User: The target is a carrier domain-containing protein from Eubacteriales Family XIII. Incertae Sedis.

Target sequence: MTHEEVFQYLLKTVHNCMPDLDVSRFDRDTRFVDTNIDSMGFMLILSKIEGNTGVHVPETEWPGIQTFGEAADAIARHMES

Starting binder: SEEEEKELEELEEYIKMNEKLLKDAKKYLDKIEKSNSKEGYEELLNVVKVLIRYMEEIAERYEGKFEDAYKKALDILKKQKKLKERIKELIENA

Modelled complex:
């Protein structure tokens, strides 16, 4: 999958986990802290992605990931390895 | 040293975050038990498995460092594993 395809997949997963959240306004620069997604919601999203793709992003990378674009890029890199 | 102080602060932040996540996971379990939703249990089980995986990575990274904080991290991991087994039991009975 391309990085853009992963980004769209991530947004779809967010919407599926949180149907009331309007993801149509999210872009690659949207920060997690600027959303209403709490830590448990974020972990649910990650669990869905990992379960569906088998991709695990190591804990050491997460401090440097603050936006949905950065998360999508990290996921895409680990798909390509 | 300054490097060690930063490392300890990182570990303590992981501990705080994962203590909150464990508390929140237990609250979600209470809510799911009221509805006895097998799908809800299965979703939460997958979340807890991911929490455990990350906590195992943290425990491995900090093994042999900052004894008191490291023991807190191991305690969180033990509680996460207990929660995982409890959820698996609930799925079997759902």
């Amino acid at each position: 999958m391309t990085h853009e395809e992963v980004f769209q997949y991530l947004l779809k997963t967010v919407h599926n986990c949180m149907p009331d959240l309007d993801v149509s306004r999210f872009d690659r620069d949207t920060r997690f802290v600027d959303t209403n997604i709490d830590s448990m919601g974020f972990m649910l999203i990650l669990s869905k992605i990992e379960g569906n793709t088998g991709v695990h992003v190591p804990e050491t990378e997460w401090p440097g990931i603050q936006t949905f674009g950065e998360a999508a890029d990290a996921i895409a890199r680990h798909m390509e390895s | 040293s300054e490097e060690e102080e930063k490392e300890l602060e990182e570990l303590e932040e992981y501990i705080k975050m994962n203590e909150k996540l464990l508390k929140d996971a237990k609250k979600y379990l209470d809510k799911i038990e009221k509805s006895n939703s097998k799908e809800g249990y299965e979703e939460l089980l997958n979340v807890v498995k991911v929490l455990i995986r990350y906590m195992e990575e943290i425990a491995e990274r900090y093994e042999g460092k900052f004894e008191d904080a490291y023991k807190k991290a191991l305690d969180i991991l033990k509680k996460q594993k207990k929660l995982k087994e409890r959820i698996k039991e609930l799925i079997e009975n759902a």

Model: All structures and outcomes here are predictions from modelled complexes, not measurements.

User: What does V50→I do in the binder's second helix?

Model: It scores far below the starting sequence, which remains the parent. Valine rests against target M43 and S47, and the larger isoleucine also reaches L46 and E50. Elsewhere, however, binder Y14 loses its hydrogen bond to target E59, L21 leaves M40, and Y54 leaves M43. In this setting, the extra bulk may unsettle neighbouring contacts.

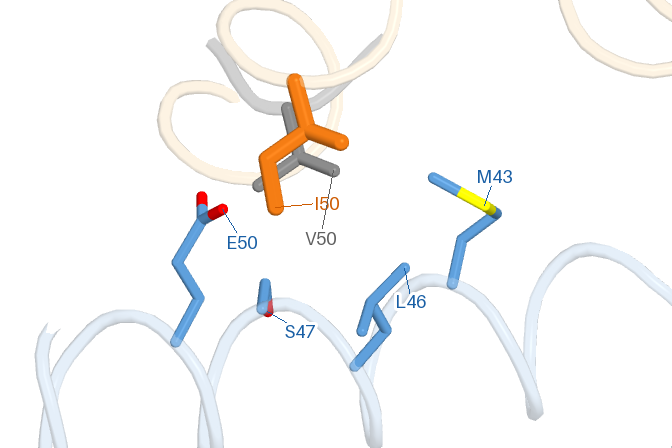
V50→I beside target M43, L46, S47 and E50, with the old side chain gray, the new one orange and target residues blue. Only one of the repeated predictions is pictured each time, with dashes for its possible hydrogen bonds; the text counts only contacts that most of the models share.

User: And V47→L, a turn earlier on that helix?

Model: This is a much poorer predicted binder. Valine sits against a hydrophobic patch formed by target M40, M43 and L44, whereas the leucine variant has no reliable placement. Since both side chains are nonpolar, leucine's longer shape is the likelier problem.

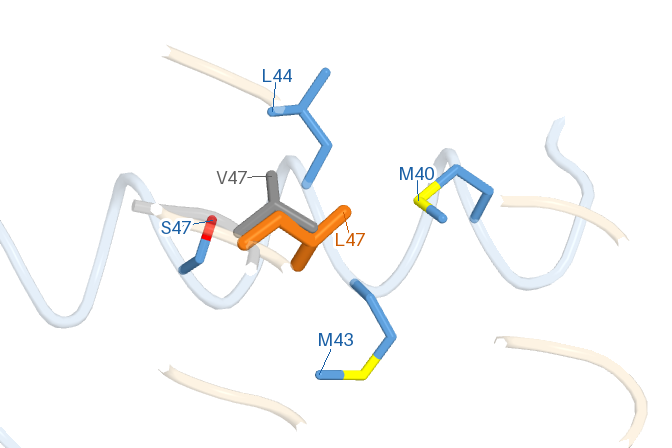
V47→L with target M40, M43, L44 and S47.

User: What about A25→G/N46→H/V47→Y/R53→L?

Model: The combination is far inferior by the score, and its position on the target is uncertain. Binder A25 and N46 only graze the target, but V47 occupies the hydrophobic patch and R53 forms a salt bridge with target E50. Tyrosine may crowd the patch, leucine cannot keep the bridge, and glycine may loosen helix 1.

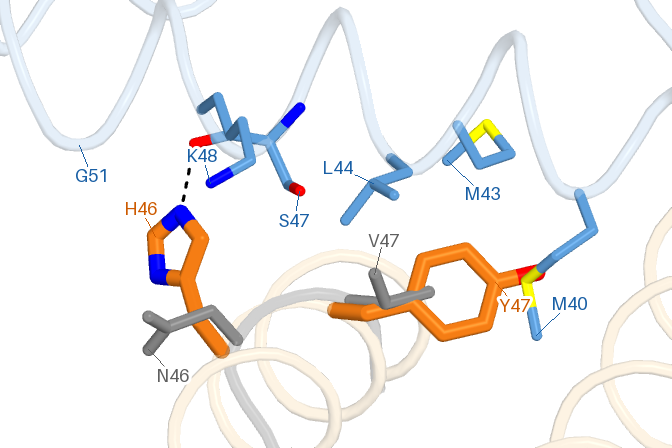
V47→Y and N46→H near target M40, M43, L44, S47 and K48.

User: How does V47→E/Y54→L/E57→Q/I58→V fare, all on helix 2?

Model: It falls far below the parent sequence, with no dependable complex. Glutamate brings charge to the hydrophobic patch, and leucine cannot make Y54's hydrogen bonds to target W62 and the V57 backbone. Binder E57 and I58 both border target E59, so the blame cannot be narrowed to one change.

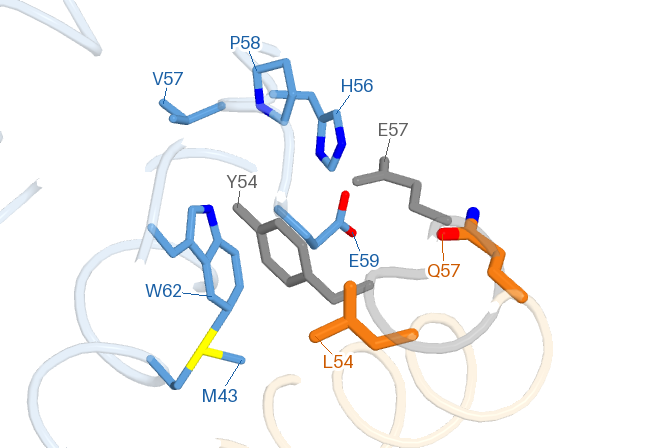
Y54→L and E57→Q with target M43, H56, V57, P58, E59 and W62.

User: Next is L21→I/D24→N/E43→K/Y54→F, across both helices.

Model: The result is a far poorer predicted binder, without a trustworthy pose. In the parent sequence, binder L21 and D24 touch target M40, and binder E43 pairs with target K48. Lysine could turn that attraction into repulsion, while phenylalanine lacks Y54's hydrogen-bonding hydroxyl.

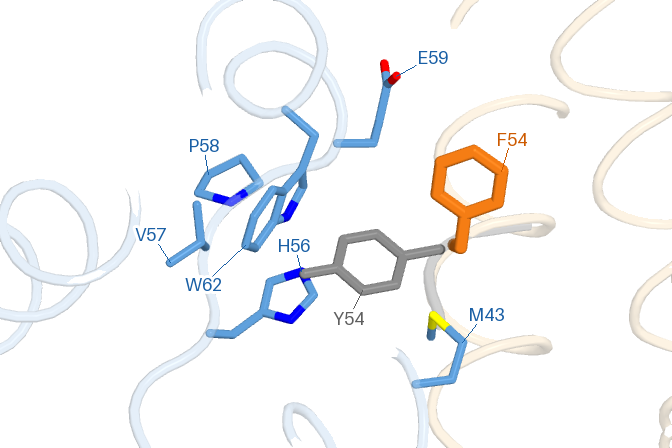
Y54→F, laid onto the earlier design's pose, with target M43, H56, V57, P58, E59 and W62.

User: And L21→M/Y28→L/E43→S/R61→Y?

Model: By the score it is greatly inferior, and no clear binding arrangement emerges. The changes remove the salt bridges from binder E43 and R61 to target K48 and E59. They also reshape two side chains covering target M40, and any of this could contribute.

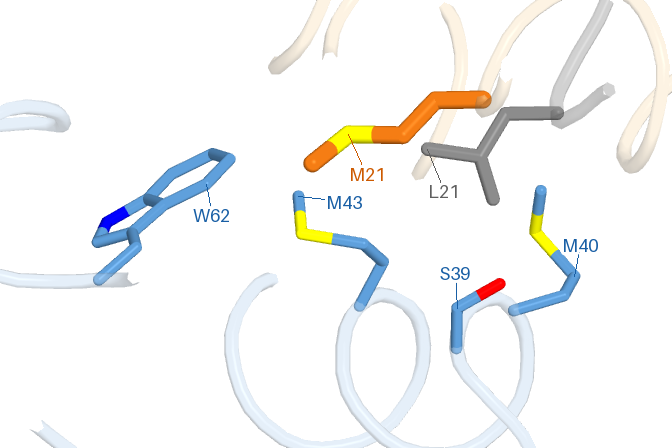
L21→M beside target S39, M40, M43 and W62.

User: What happens with Y54→W alone?

Model: It is a better predicted binder and becomes the parent sequence. Tryptophan gives up tyrosine's hydrogen bonds and its contacts with target H56 and P58, but keeps M43, E59 and W62 and adds L46. The broader ring probably covers this largely hydrophobic surface better. Helix 1 adjusts too: binder N18 replaces Y14 in hydrogen bonding to target E59, and D24 bonds to S39 as L21 withdraws from S39 and M40.

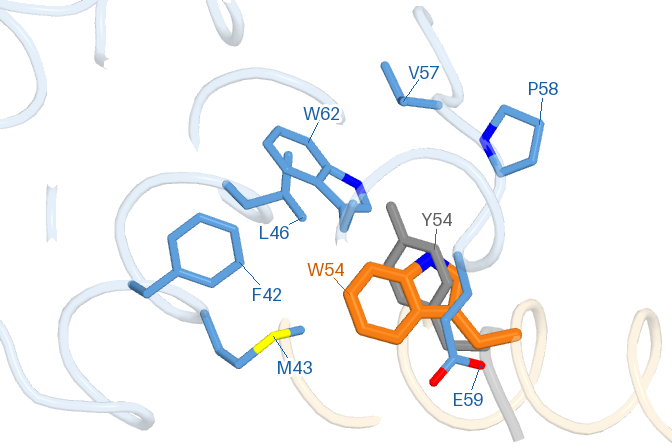
Y54→W among target F42, M43, L46, V57, P58, E59 and W62.

User: Does E7→A, early in helix 1, make a difference?

Model: It scores about level with the parent sequence and is not kept. Neither side chain has a steady contact with the target. Binder E57 newly touches target P58, with no evident benefit.

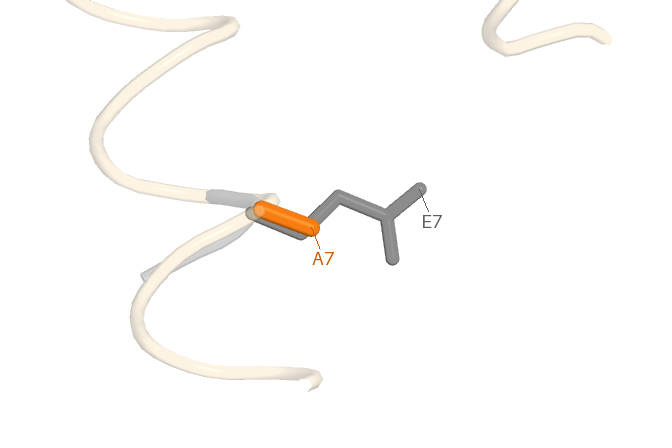
E7→A, with no target residue close enough to draw.

User: What about Y14→F/N18→H/V50→I/R61→I?

Model: This set scores above the parent sequence and is carried forward whole. On helix 1, F14 keeps tyrosine's contacts with target E59 and T60 and adds P63, while H18 retains the hydrogen bond to E59 and also lies against it. I50 again extends to target L46 and E50, and position 61 only brushes T60 before and after. No single change can take the credit. Still, V50→I scored far lower alone in the first round, so its effect may depend on its neighbours, perhaps W54.

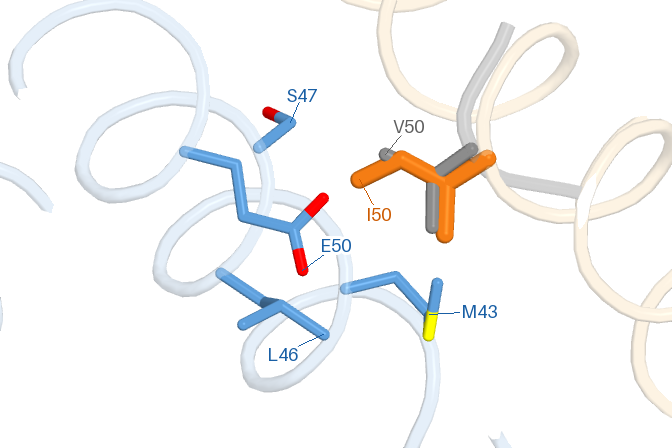
V50→I with target M43, L46, S47 and E50.

User: And reversing the earlier change with W54→Y?

Model: The reversal is inferior by the score, so W54 stays. Both rings now hydrogen bond to the target's V57 backbone, and tyrosine adds a bond to W62. But it trades packing with M43, L46 and W62 for H56 and P58, and binder I50 loses L46 too. This suggests that hydrophobic coverage matters more here than the extra hydrogen bond.

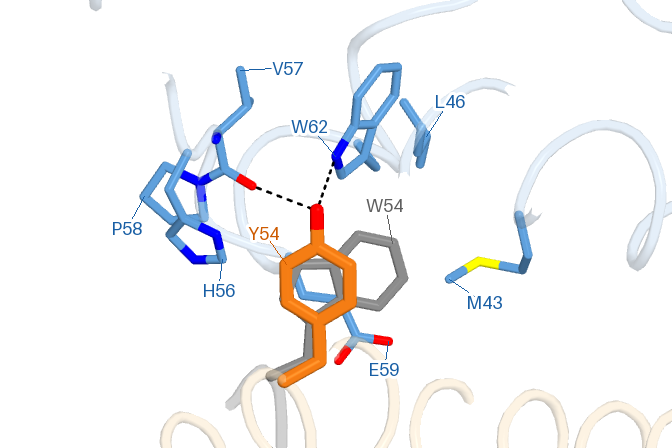
W54→Y with target M43, L46, H56, V57, P58, E59 and W62.

User: How about going back with F14→Y?

Model: The two score about the same, and F14 remains. Tyrosine touches target E59 and T60 but loses P63. Neither that contact nor the hydroxyl seems decisive, so Y14→F alone is unlikely to explain the earlier gain.

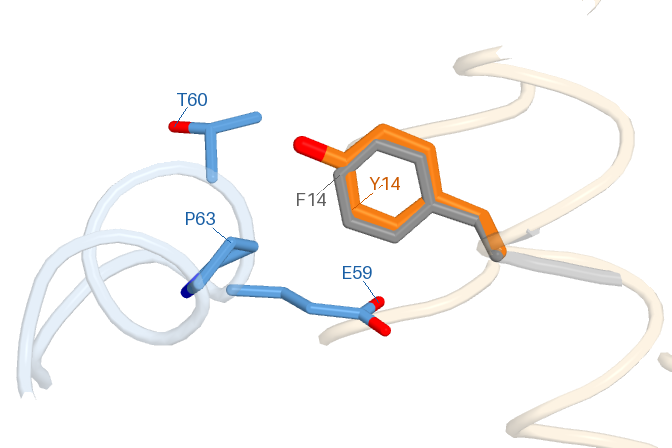
F14→Y beside target E59, T60 and P63.

User: What does E7→A do in the current parent sequence?

Model: Again the score is essentially unchanged, and E7 stays. Binder position 7 still has no lasting contact with the target, which probably explains its tolerance.

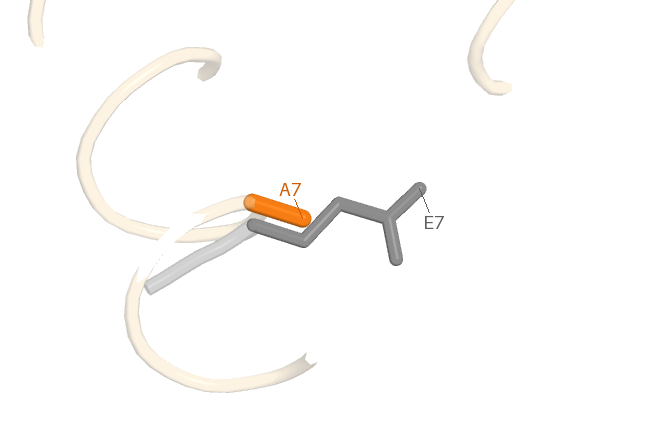
E7→A, with no target residue within drawing range.

User: Next is K20→Q/N46→H/R53→F/I58→T.

Model: That is a much poorer predicted binder, with an unresolved placement. Binder K20 on helix 1 hydrogen bonds to target S39, while N46 and I58 are marginal contacts. Phenylalanine cannot replace R53's salt bridge to target E50, a plausible cost that this round does not isolate.

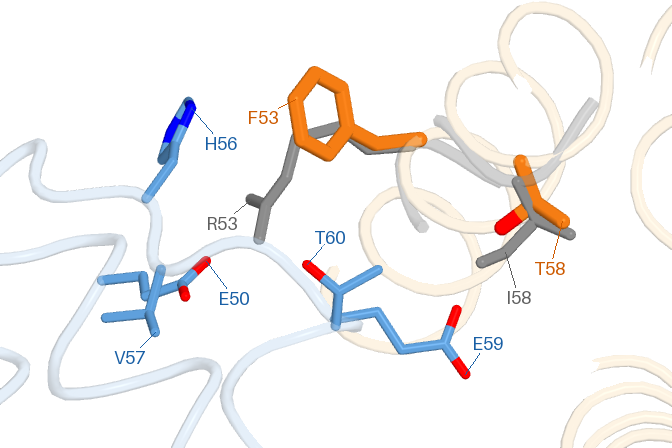
R53→F and I58→T, laid onto the earlier design's pose, with target E50, H56, V57, E59 and T60.

User: And I58→K by itself?

Model: It lands far below the parent sequence. Isoleucine only skims target E59 and T60, whereas lysine forms a salt bridge with E59. Meanwhile, binder H18 loses its hydrogen bond to E59, and F14 loses T60 and P63. Lysine may compete for the glutamate and displace helix 1, costing more than the bridge provides.

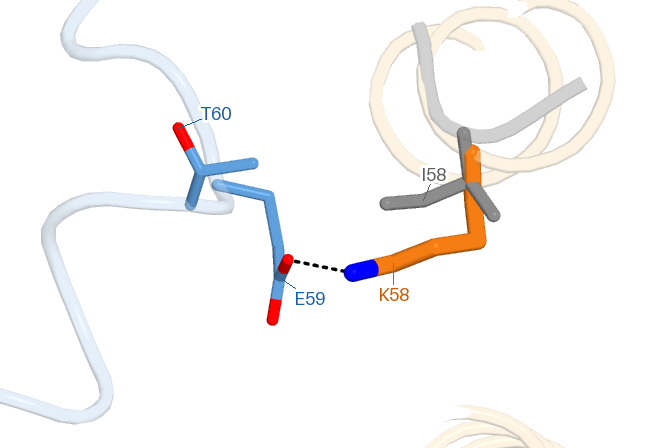
I58→K next to target E59 and T60.

User: What comes of F14→W?

Model: It is a comparable predicted binder, so the parent sequence stands. Tryptophan meets the same target residues, E59, T60 and P63. All three aromatics score alike, suggesting that this site has room to spare but does not reward a bigger ring.

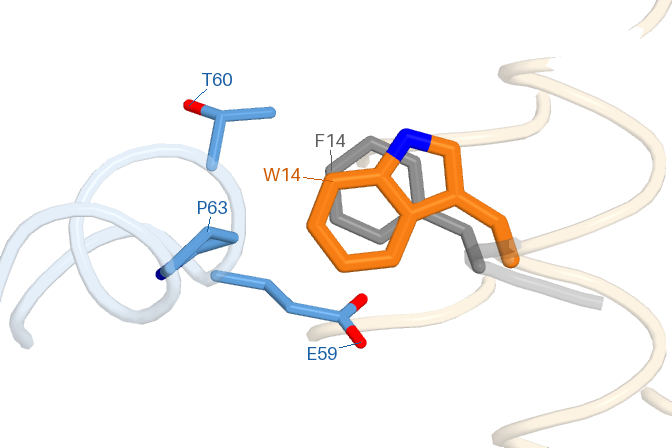
F14→W against target E59, T60 and P63.

User: How does D24→E/E43→L/E57→R/I61→V do?

Model: The variant is markedly inferior by the score and cannot be placed with confidence. Leucine removes the salt bridge to target K48. The longer side chains at binder 24 and 57 may also disturb hydrogen bonds to target S39 and the E59 backbone, though their separate effects are unknown.

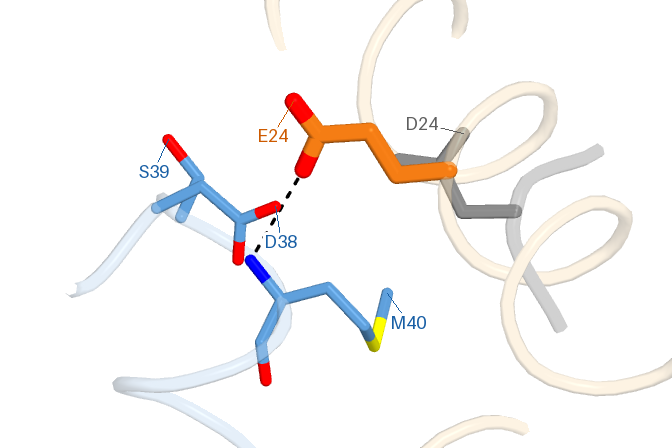
D24→E near target D38, S39 and M40.

User: And K20→F/I50→A/L51→F/E57→D?

Model: These changes score far below the parent sequence, leaving the pose in doubt. Alanine probably opens a gap where I50 meets target M43 and L46, while F51 adds bulk where leucine only grazes M43. The hydrogen bond from binder K20 cannot survive, and E57's may not.

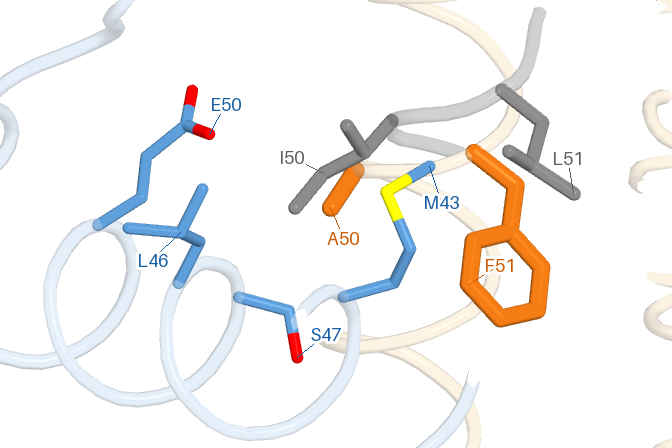
I50→A and L51→F with target M43, L46, S47 and E50.

User: What about M17→P/L21→N/I50→E/I61→Y?

Model: It is a far poorer predicted binder, with no convincing complex. Binder M17, L21 and I61 contact the target only lightly, but proline may break helix 1. Glutamate at binder 50 would also face hydrophobic residues and the like charge of target E50.

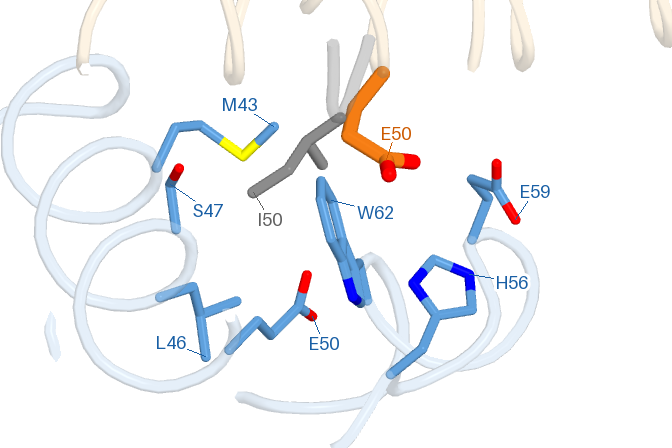
I50→E with target M43, L46, S47, E50, H56, E59 and W62.

User: Which design is best overall?

Model: The one carrying Y14→F/N18→H/V50→I/Y54→W/R61→I, which scores far above the start and has a confidently predicted interface.

Final binder: SEEEEKELEELEEFIKMHEKLLKDAKKYLDKIEKSNSKEGYEELLNVVKILIRWMEEIAEIYEGKFEDAYKKALDILKKQKKLKERIKELIENA

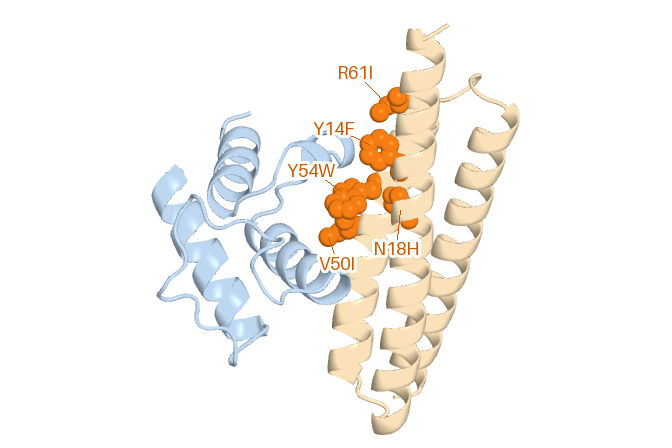
The whole final complex, with the target pale blue, the binder pale orange and side chains that differ from the start as orange spheres.

User: What does this target want from a binder?

Model: The predictions favor a closely fitted hydrophobic centre over target M40, M43, L44, L46 and W62. That means tryptophan at binder 54, compact valine at 47, and isoleucine at 50 in the company of the other retained changes. Y28 covers target M40 and L44, and any of the three aromatics serves at binder 14, beside target E59 and T60.

Around that centre, the best design pairs binder E43 with target K48 and binder R53 with target E50. Binder K20 and D24 hydrogen bond to target S39, and H18 and E57 to target E59. These polar positions changed only in groups, so their individual worth is uncertain.

The predictions argue against larger side chains at binder 47, lysine at 58 and, more tentatively, charge in the hydrophobic centre or loss of the flanking salt bridges. They favor a new contact only when the surrounding interface accommodates it.